Nanobody design against a DsrE family protein from Saccharophagus degradans

Target sequence: MKWAVSLLLFISIGAWADSFKVVYHVNEPEKVKLLISSVEELLNVTPDSIIEVVVHGPGIIRLSKSDSGSSDVKALINRGVKVGACSISMLKRGLNPRLMVNGVVQLEQGGVFRVLELQKLGYYYIKI

Starting nanobody (VHH) sequence: EVQLVESGGGLVQPGGSLRLSCAASGRDSNIYQMGWYRQAPGKGRELVAGILARTGRTGYADSVKGRFTISRDNAKNTLYLQMNSLRPEDTAVYYCAFFTNVTYDNPDEVKDYWGQGTLVTVSS

Predicted structure:
Amino acid sequence: MKWAVSLLLFISIGAWADSFKVVYHVNEPEKVKLLISSVEELLNVTPDSIIEVVVHGPGIIRLSKSDSGSSDVKALINRGVKVGACSISMLKRGLNPRLMVNGVVQLEQGGVFRVLELQKLGYYYIKI
Amino acid sequence: EVQLVESGGGLVQPGGSLRLSCAASGRDSNIYQMGWYRQAPGKGRELVAGILARTGRTGYADSVKGRFTISRDNAKNTLYLQMNSLRPEDTAVYYCAFFTNVTYDNPDEVKDYWGQGTLVTVSS
């Protein structure tokens, strides 16, 4: 009678459970600071999570190099967080790409459509 | 490597029209936004009109909305600004500008390309 080598199957499953794919969506400038702290908290708990931030509407002013919160935005990007700005929101506000914190990506398809793309890819959605 | 050359500026009476052209040469596959900027004496450079490369969506400064129209001809690699109902406050040097996007895989700094400018004077 052959006995099974089933014991090895119990060890490897749990190591993969602590990673999320998350899209954070914000459009109000006053909520961007809360968004940043929320992303930082998630990464502190689950450092392998894949995170994209989509900024839409007036909130994009907080992604500018001249904004008082710009160093916090850059810190997120340096941690591997993807930060995108809705292109029409930028154009409407006279914010050319040069004025954005380095590494902010302009979402020519728009912020809402980017959120939908990410949800089709299995991202959890968090509106701040 | 994109070079931009503006033309079509000049002296025009209030209520008149001008069409600015921006001839682009060279290539950059990552051009994301094209636009017209202007700078009046003693003032900063401001966006007049912009167009997004992929979607063709446009945006205008409030001061020119309904009077100016941005357009492009991809076959001629040329950006246009049709300026109608010109006013003395439209007097400025007009610049064509192209900007690249960054990607999430290559988050390097945005490149910008600027022309030399073309003077528009609106005077009675």

The site on the target combined a helical patch (Ser87, Ile88, Leu91), the stretch Asn96, Pro97 and Arg98, and strand residues including Glu52, Lys82 to Gly84, Val105 and Gln106, with Glu108 nearby. The nanobody's CDR2 lay against the helical patch, while CDR3 reached both Arg98 and the strands. Numbering is sequential along each chain and follows no antibody scheme.

All structures and outcomes here were computed, and none was tested experimentally. Each step edited the nanobody and was compared with the incumbent, the best design so far.

Step 1. Ile51→Pro ranked lower than the starting design. The binder's Ile51, in CDR2, had made no stable contact with the target, yet the variant could not be placed with confidence. Proline restricts the backbone and lacks an amide hydrogen, so it may have distorted the approach to the loop.

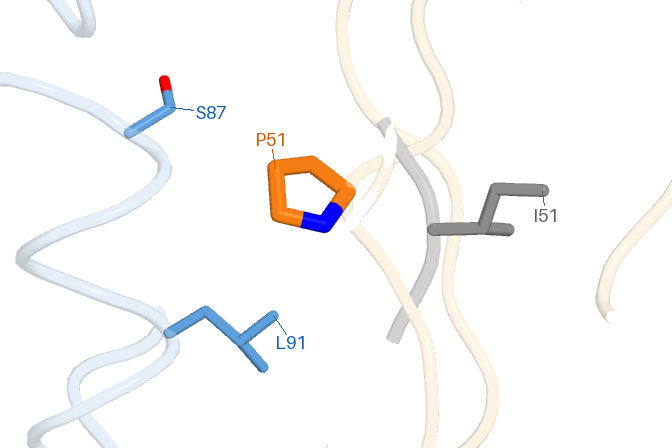
Ile51→Pro near target Ser87 and Leu91, with the old side chain gray, the new one orange and target residues blue. Here and below, any dashes link polar atoms that lie close in one sampled model; the text goes by what most predictions agree on, which may be fewer bonds.

Step 2. Tyr104→Phe was predicted to be tolerated, ranking about level, and the incumbent stayed. In CDR3, the tyrosine had hydrogen-bonded to target Glu52 and the backbone of Gly84. Phenylalanine lost both bonds but still rested on target Glu52, Lys82, Val83 and Val105, suggesting that the ring mattered more than its hydroxyl.

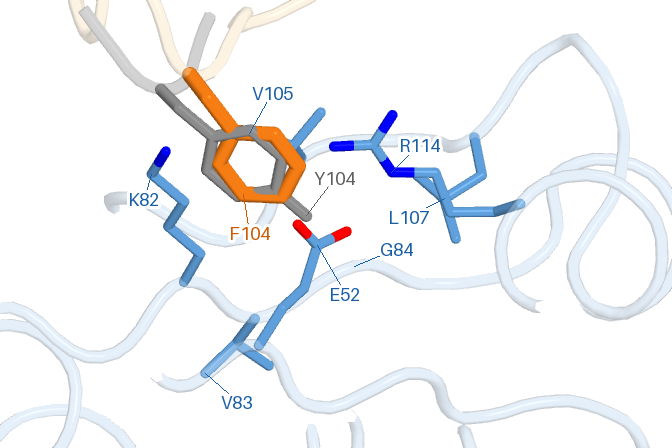
Tyr104→Phe among target Glu52, Lys82, Val83, Gly84 and Val105.

Step 3. Tyr32→Leu + Phe99→Met left the ranking essentially unchanged and was not kept. In CDR1, leucine preserved the tyrosine's contacts with target Pro97, Gln106 and Glu108. In CDR3, methionine touched only target Asn96, whereas phenylalanine had also reached Pro97 and Arg98. Neither aromatic ring seemed essential in this background.

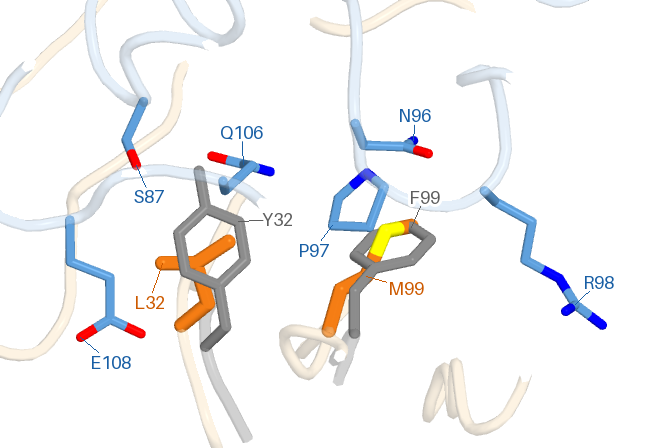
Tyr32→Leu + Phe99→Met with target Asn96, Pro97, Arg98, Gln106 and Glu108.

Step 4. Asp112→Tyr was predicted to be damaging. The CDR3 aspartate had formed a salt bridge with target Arg98; tyrosine lay against that arginine and hydrogen-bonded to target Asn96, but offered no charge. Binder Val102 also lost contact with target Val105, and binder Val110 lost its backbone hydrogen bond to Arg98, so the bulky ring may have shifted the loop.

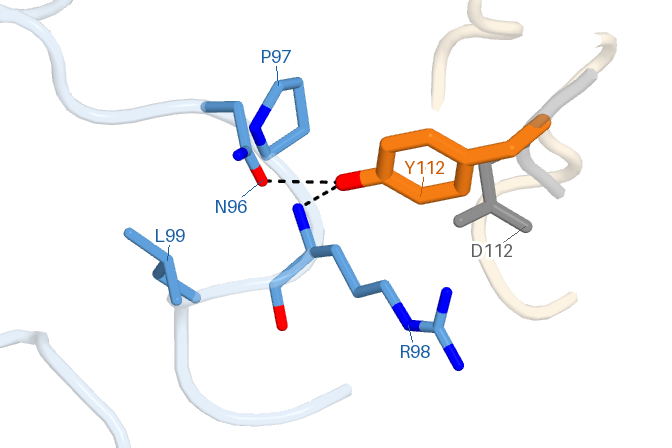
Asp112→Tyr beside target Asn96, Pro97 and Arg98.

Step 5. Phe99→Leu + Val110→Ser ranked higher and became the incumbent. Binder Leu99 kept contact with target Asn96 and Pro97 but not Arg98. Binder Ser110 still met target Pro97 and Arg98, without valine's backbone hydrogen bond to the latter. A hydrogen bond from binder Asn101 to target Gln106 gave way to one from the backbone of binder Val102. The smaller side chains may have let CDR3 settle differently, but neither edit could be credited separately.

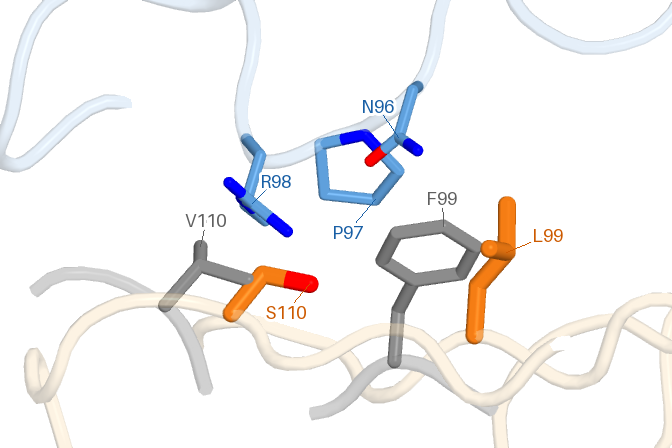
Phe99→Leu + Val110→Ser against target Asn96, Pro97 and Arg98.

Step 6. Thr103→Ser ranked lower. The CDR3 threonine had only grazed target Val105, and serine made no lasting contact. The hydrogen bond to target Gln106 reverted from binder Val102 to Asn101, so threonine's branched side chain perhaps helped maintain the loop's shape.

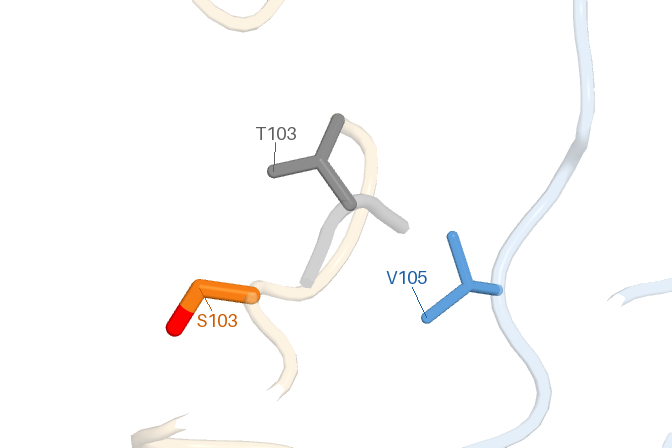
Thr103→Ser next to target Val105.

Step 7. Gln33→Pro was predicted to be severely damaging. The CDR1 glutamine had rested against target Leu91, whereas the variant had no reliable placement on the target. Either the loss of the side chain or proline's backbone constraint could have been responsible.

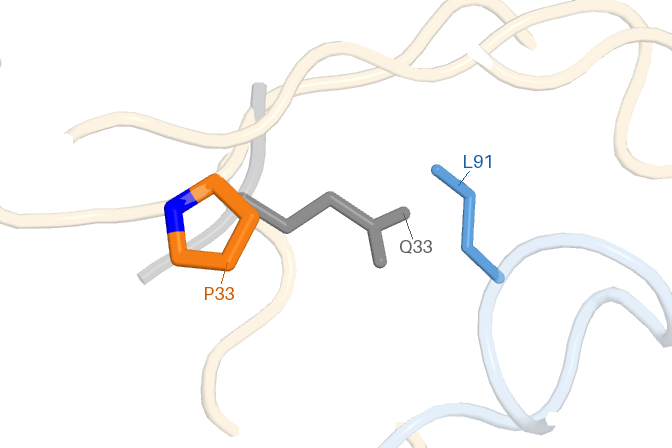
Gln33→Pro near target Leu91, with the variant overlaid on the earlier design's pose.

Step 8. Gly59→Leu + Asp112→Glu ranked below the incumbent. In CDR2, glycine had scarcely reached target Leu91, while leucine met both Leu91 and Lys92. Glutamate kept the salt bridge to target Arg98 but lost a hydrogen bond that aspartate had been making to target Asn96, which bonded to the binder's framework Tyr37 instead. The added contacts brought no net benefit, and the cost could not be assigned to either edit.

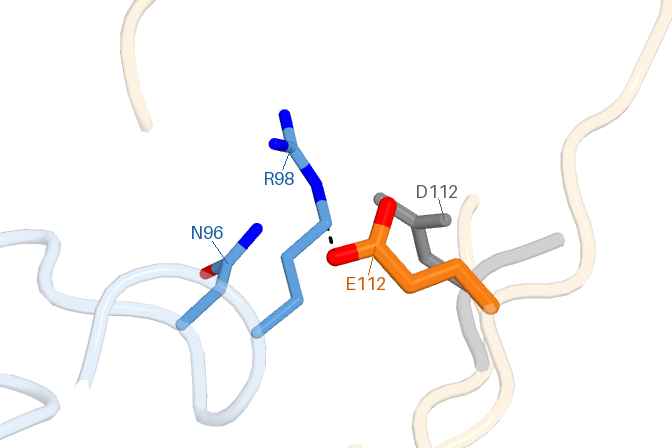
Asp112→Glu with target Asn96 and Arg98.

Step 9. Leu52→Pro + Tyr104→Phe ranked far lower. Binder Leu52 had covered target Ser87, Ile88 and Leu91, and Tyr104 had lain on the strands; the variant gave no trustworthy pose. Since Phe104 alone had been tolerated in step 2, proline was the likelier cause, removing a hydrophobic contact while constraining CDR2.

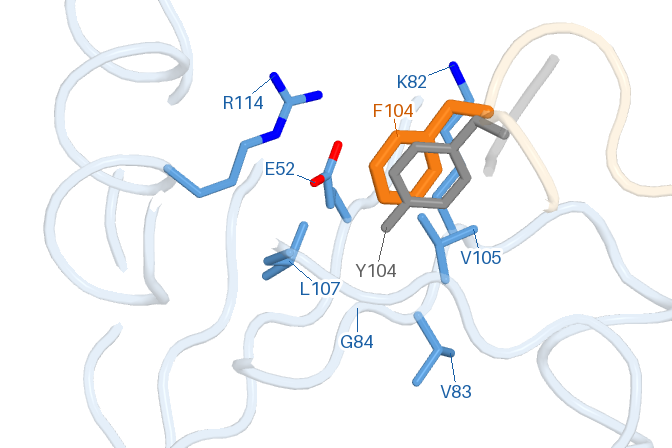
Tyr104→Phe with target Glu52, Lys82, Val83, Gly84 and Val105.

Step 10. Gln33→Ile was predicted to be damaging. Isoleucine touched target Leu91 just as glutamine had, so the contacts did not explain the drop. A more hydrophobic side chain was not automatically a better neighbour for that leucine.

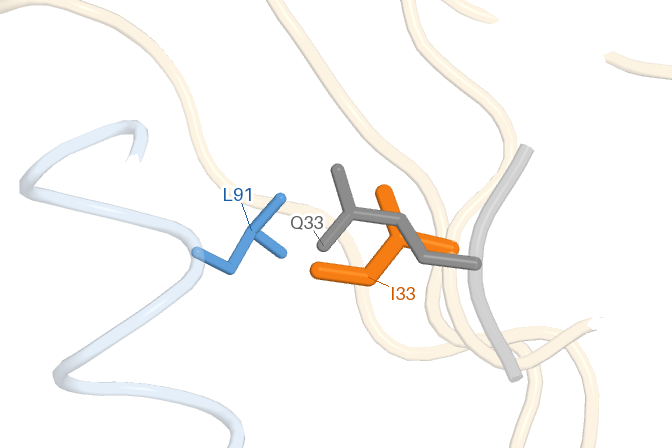
Gln33→Ile beside target Leu91.

Step 11. Gln33→Ala ranked far below the incumbent. In place of glutamine's contact with target Leu91, there was no dependable pose at all. Alanine lacks proline's backbone constraint, so the three variants together suggested that this position needed a sizeable side chain, with glutamine's shape or polarity preferred.

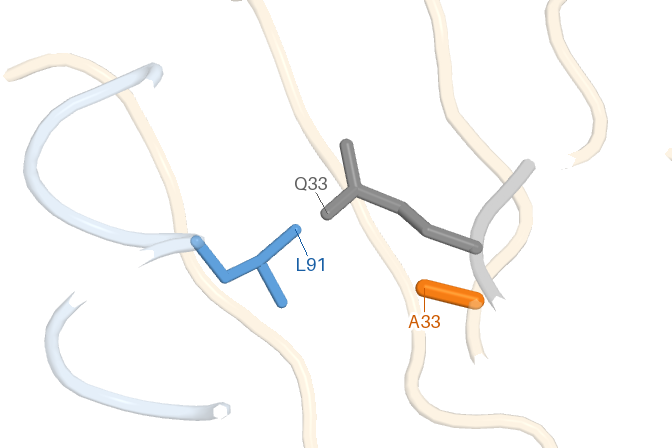
Gln33→Ala near target Leu91.

Step 12. Ala53→Ile was predicted to be advantageous and was carried forward. Neither residue at this CDR2 position made sustained contact with the target, so any effect was presumably indirect. The backbone of binder Thr100 gained a hydrogen bond to target Arg98, while binder Gln33 lost contact with target Leu91. That loss hinted that glutamine's value lay partly in supporting the nanobody's own structure.

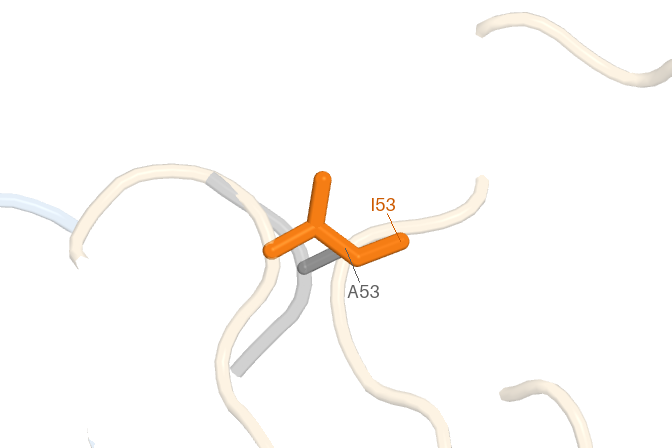
Ala53→Ile, with no target residue close enough to be drawn.

Step 13. Asp112→Ala ranked lower. Alanine gave up the salt bridge and only brushed target Arg98. Binder Thr100 lost its new hydrogen bond, and framework Leu47 lost contact with target Leu91. As with tyrosine, an uncharged residue appeared to suit the arginine's surroundings less well.

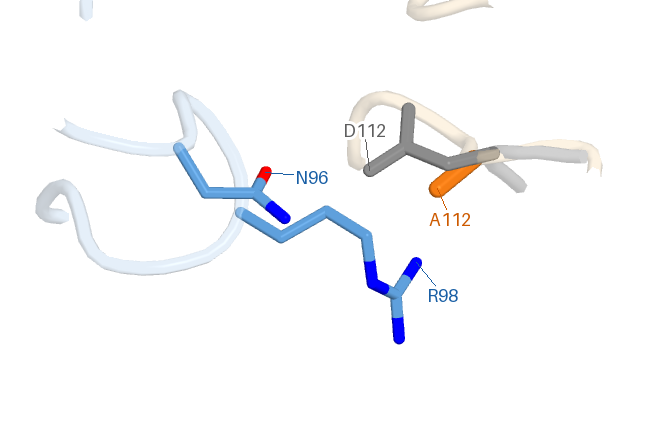
Asp112→Ala near target Asn96 and Arg98.

Step 14. Asp112→Glu ranked higher, giving a new incumbent. Glutamate stayed against target Arg98, although the salt bridge and binder Thr100's hydrogen bond were absent. Binder Tyr32 gained a hydrogen bond to target Ser87, and binder Tyr37 both touched and hydrogen-bonded to target Asn96. The longer acid may have allowed a better fit while keeping negative charge near the arginine. This cast suspicion on Leu59 in step 8, though that design had also lacked Ile53.

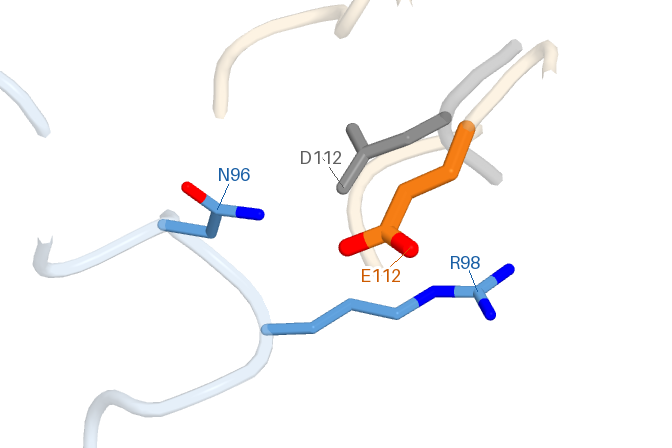
Asp112→Glu beside target Asn96 and Arg98.

Step 15. Leu99→Asp was predicted to be highly damaging. Aspartate touched target Pro97 as well as Asn96, leucine's only remaining partner, and binder Ser110 gained a hydrogen bond to the backbone of target Arg98. However, binder Tyr37 lost its packing against Asn96, and binder Leu47 its contact with target Leu91. Phenylalanine, methionine and leucine had all been accommodated here, so partly burying a charge was a plausible cost.

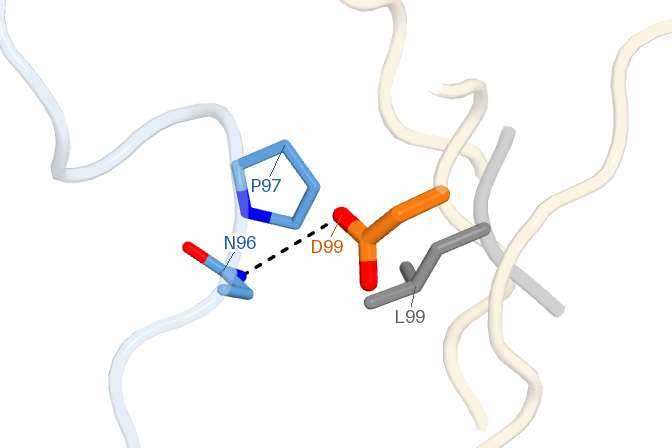
Leu99→Asp against target Asn96 and Pro97.

Step 16. Tyr104→Leu ranked much lower. Leucine retained contact with target Lys82 and Val105 but lost Glu52, Val83 and both of tyrosine's hydrogen bonds. Binder Tyr32 also parted from target Ser87. Phenylalanine had lacked the same hydrogen bonds with little effect, which pointed to the broad aromatic ring as the important feature.

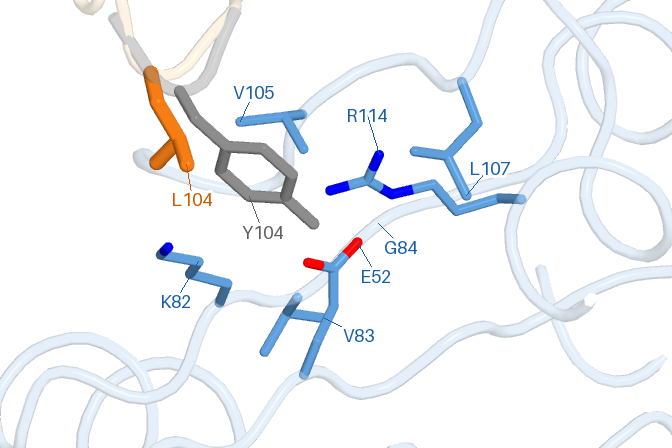
Tyr104→Leu among target Glu52, Lys82, Val83, Gly84 and Val105.

Step 17. Ser110→Gln ranked below the incumbent. Serine had been touching target Pro97 and hydrogen-bonding through its backbone to Arg98; glutamine lay against both but lacked that bond. Binder Glu112 gained a salt bridge to Arg98, while binder Glu109 lost its own bridge and its contact there. The longer side chain probably disturbed the arrangement around the arginine.

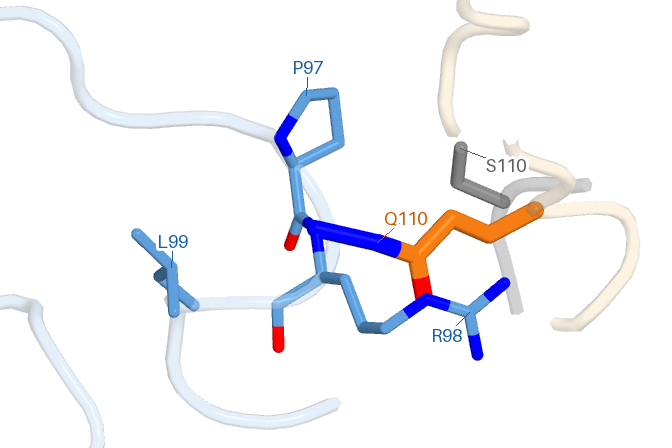
Ser110→Gln with target Pro97 and Arg98.

The best design overall came from step 14 and carried Ala53→Ile + Phe99→Leu + Val110→Ser + Asp112→Glu. It ranked far higher than the start, and its interface was predicted with confidence.

Final sequence: EVQLVESGGGLVQPGGSLRLSCAASGRDSNIYQMGWYRQAPGKGRELVAGILIRTGRTGYADSVKGRFTISRDNAKNTLYLQMNSLRPEDTAVYYCAFLTNVTYDNPDESKEYWGQGTLVTVSS

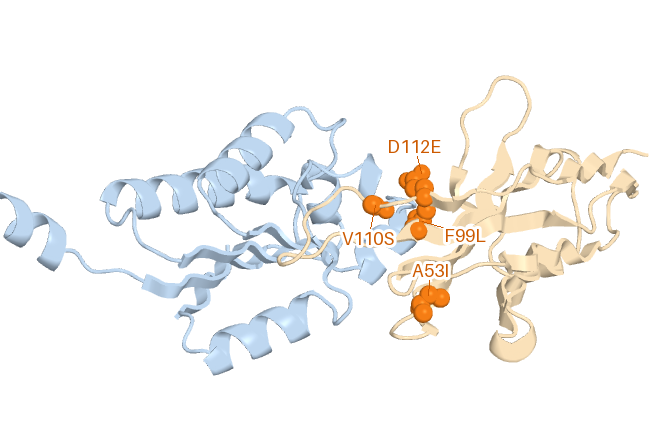
The final complex, with the target pale blue, the binder pale orange and the side chains that differ from the start as orange spheres.

The predictions favored a binder covering three parts of this target. On the strands around target Glu52, Lys82, Val83 and Val105, they favored an aromatic ring at binder position 104, with Thr103 retained and the backbone of Val102 bonded to target Gln106. Around target Asn96 to Arg98, they favored an uncharged, hydrophobic residue at binder position 99, a compact one at 110 and an acid at 112, preferably glutamate, while binder Glu109 supplied the salt bridge. On the helical patch, binder Leu47 and Leu52 provided hydrophobic contact and Tyr32 bonded to target Ser87, with Gln33 and Ile53 apparently helping indirectly.

The predictions disfavored proline at binder positions 33 and 51, and probably 52, along with alanine or isoleucine at 33, aspartate at 99, serine at 103, leucine at 104, glutamine at 110, and tyrosine or alanine at 112.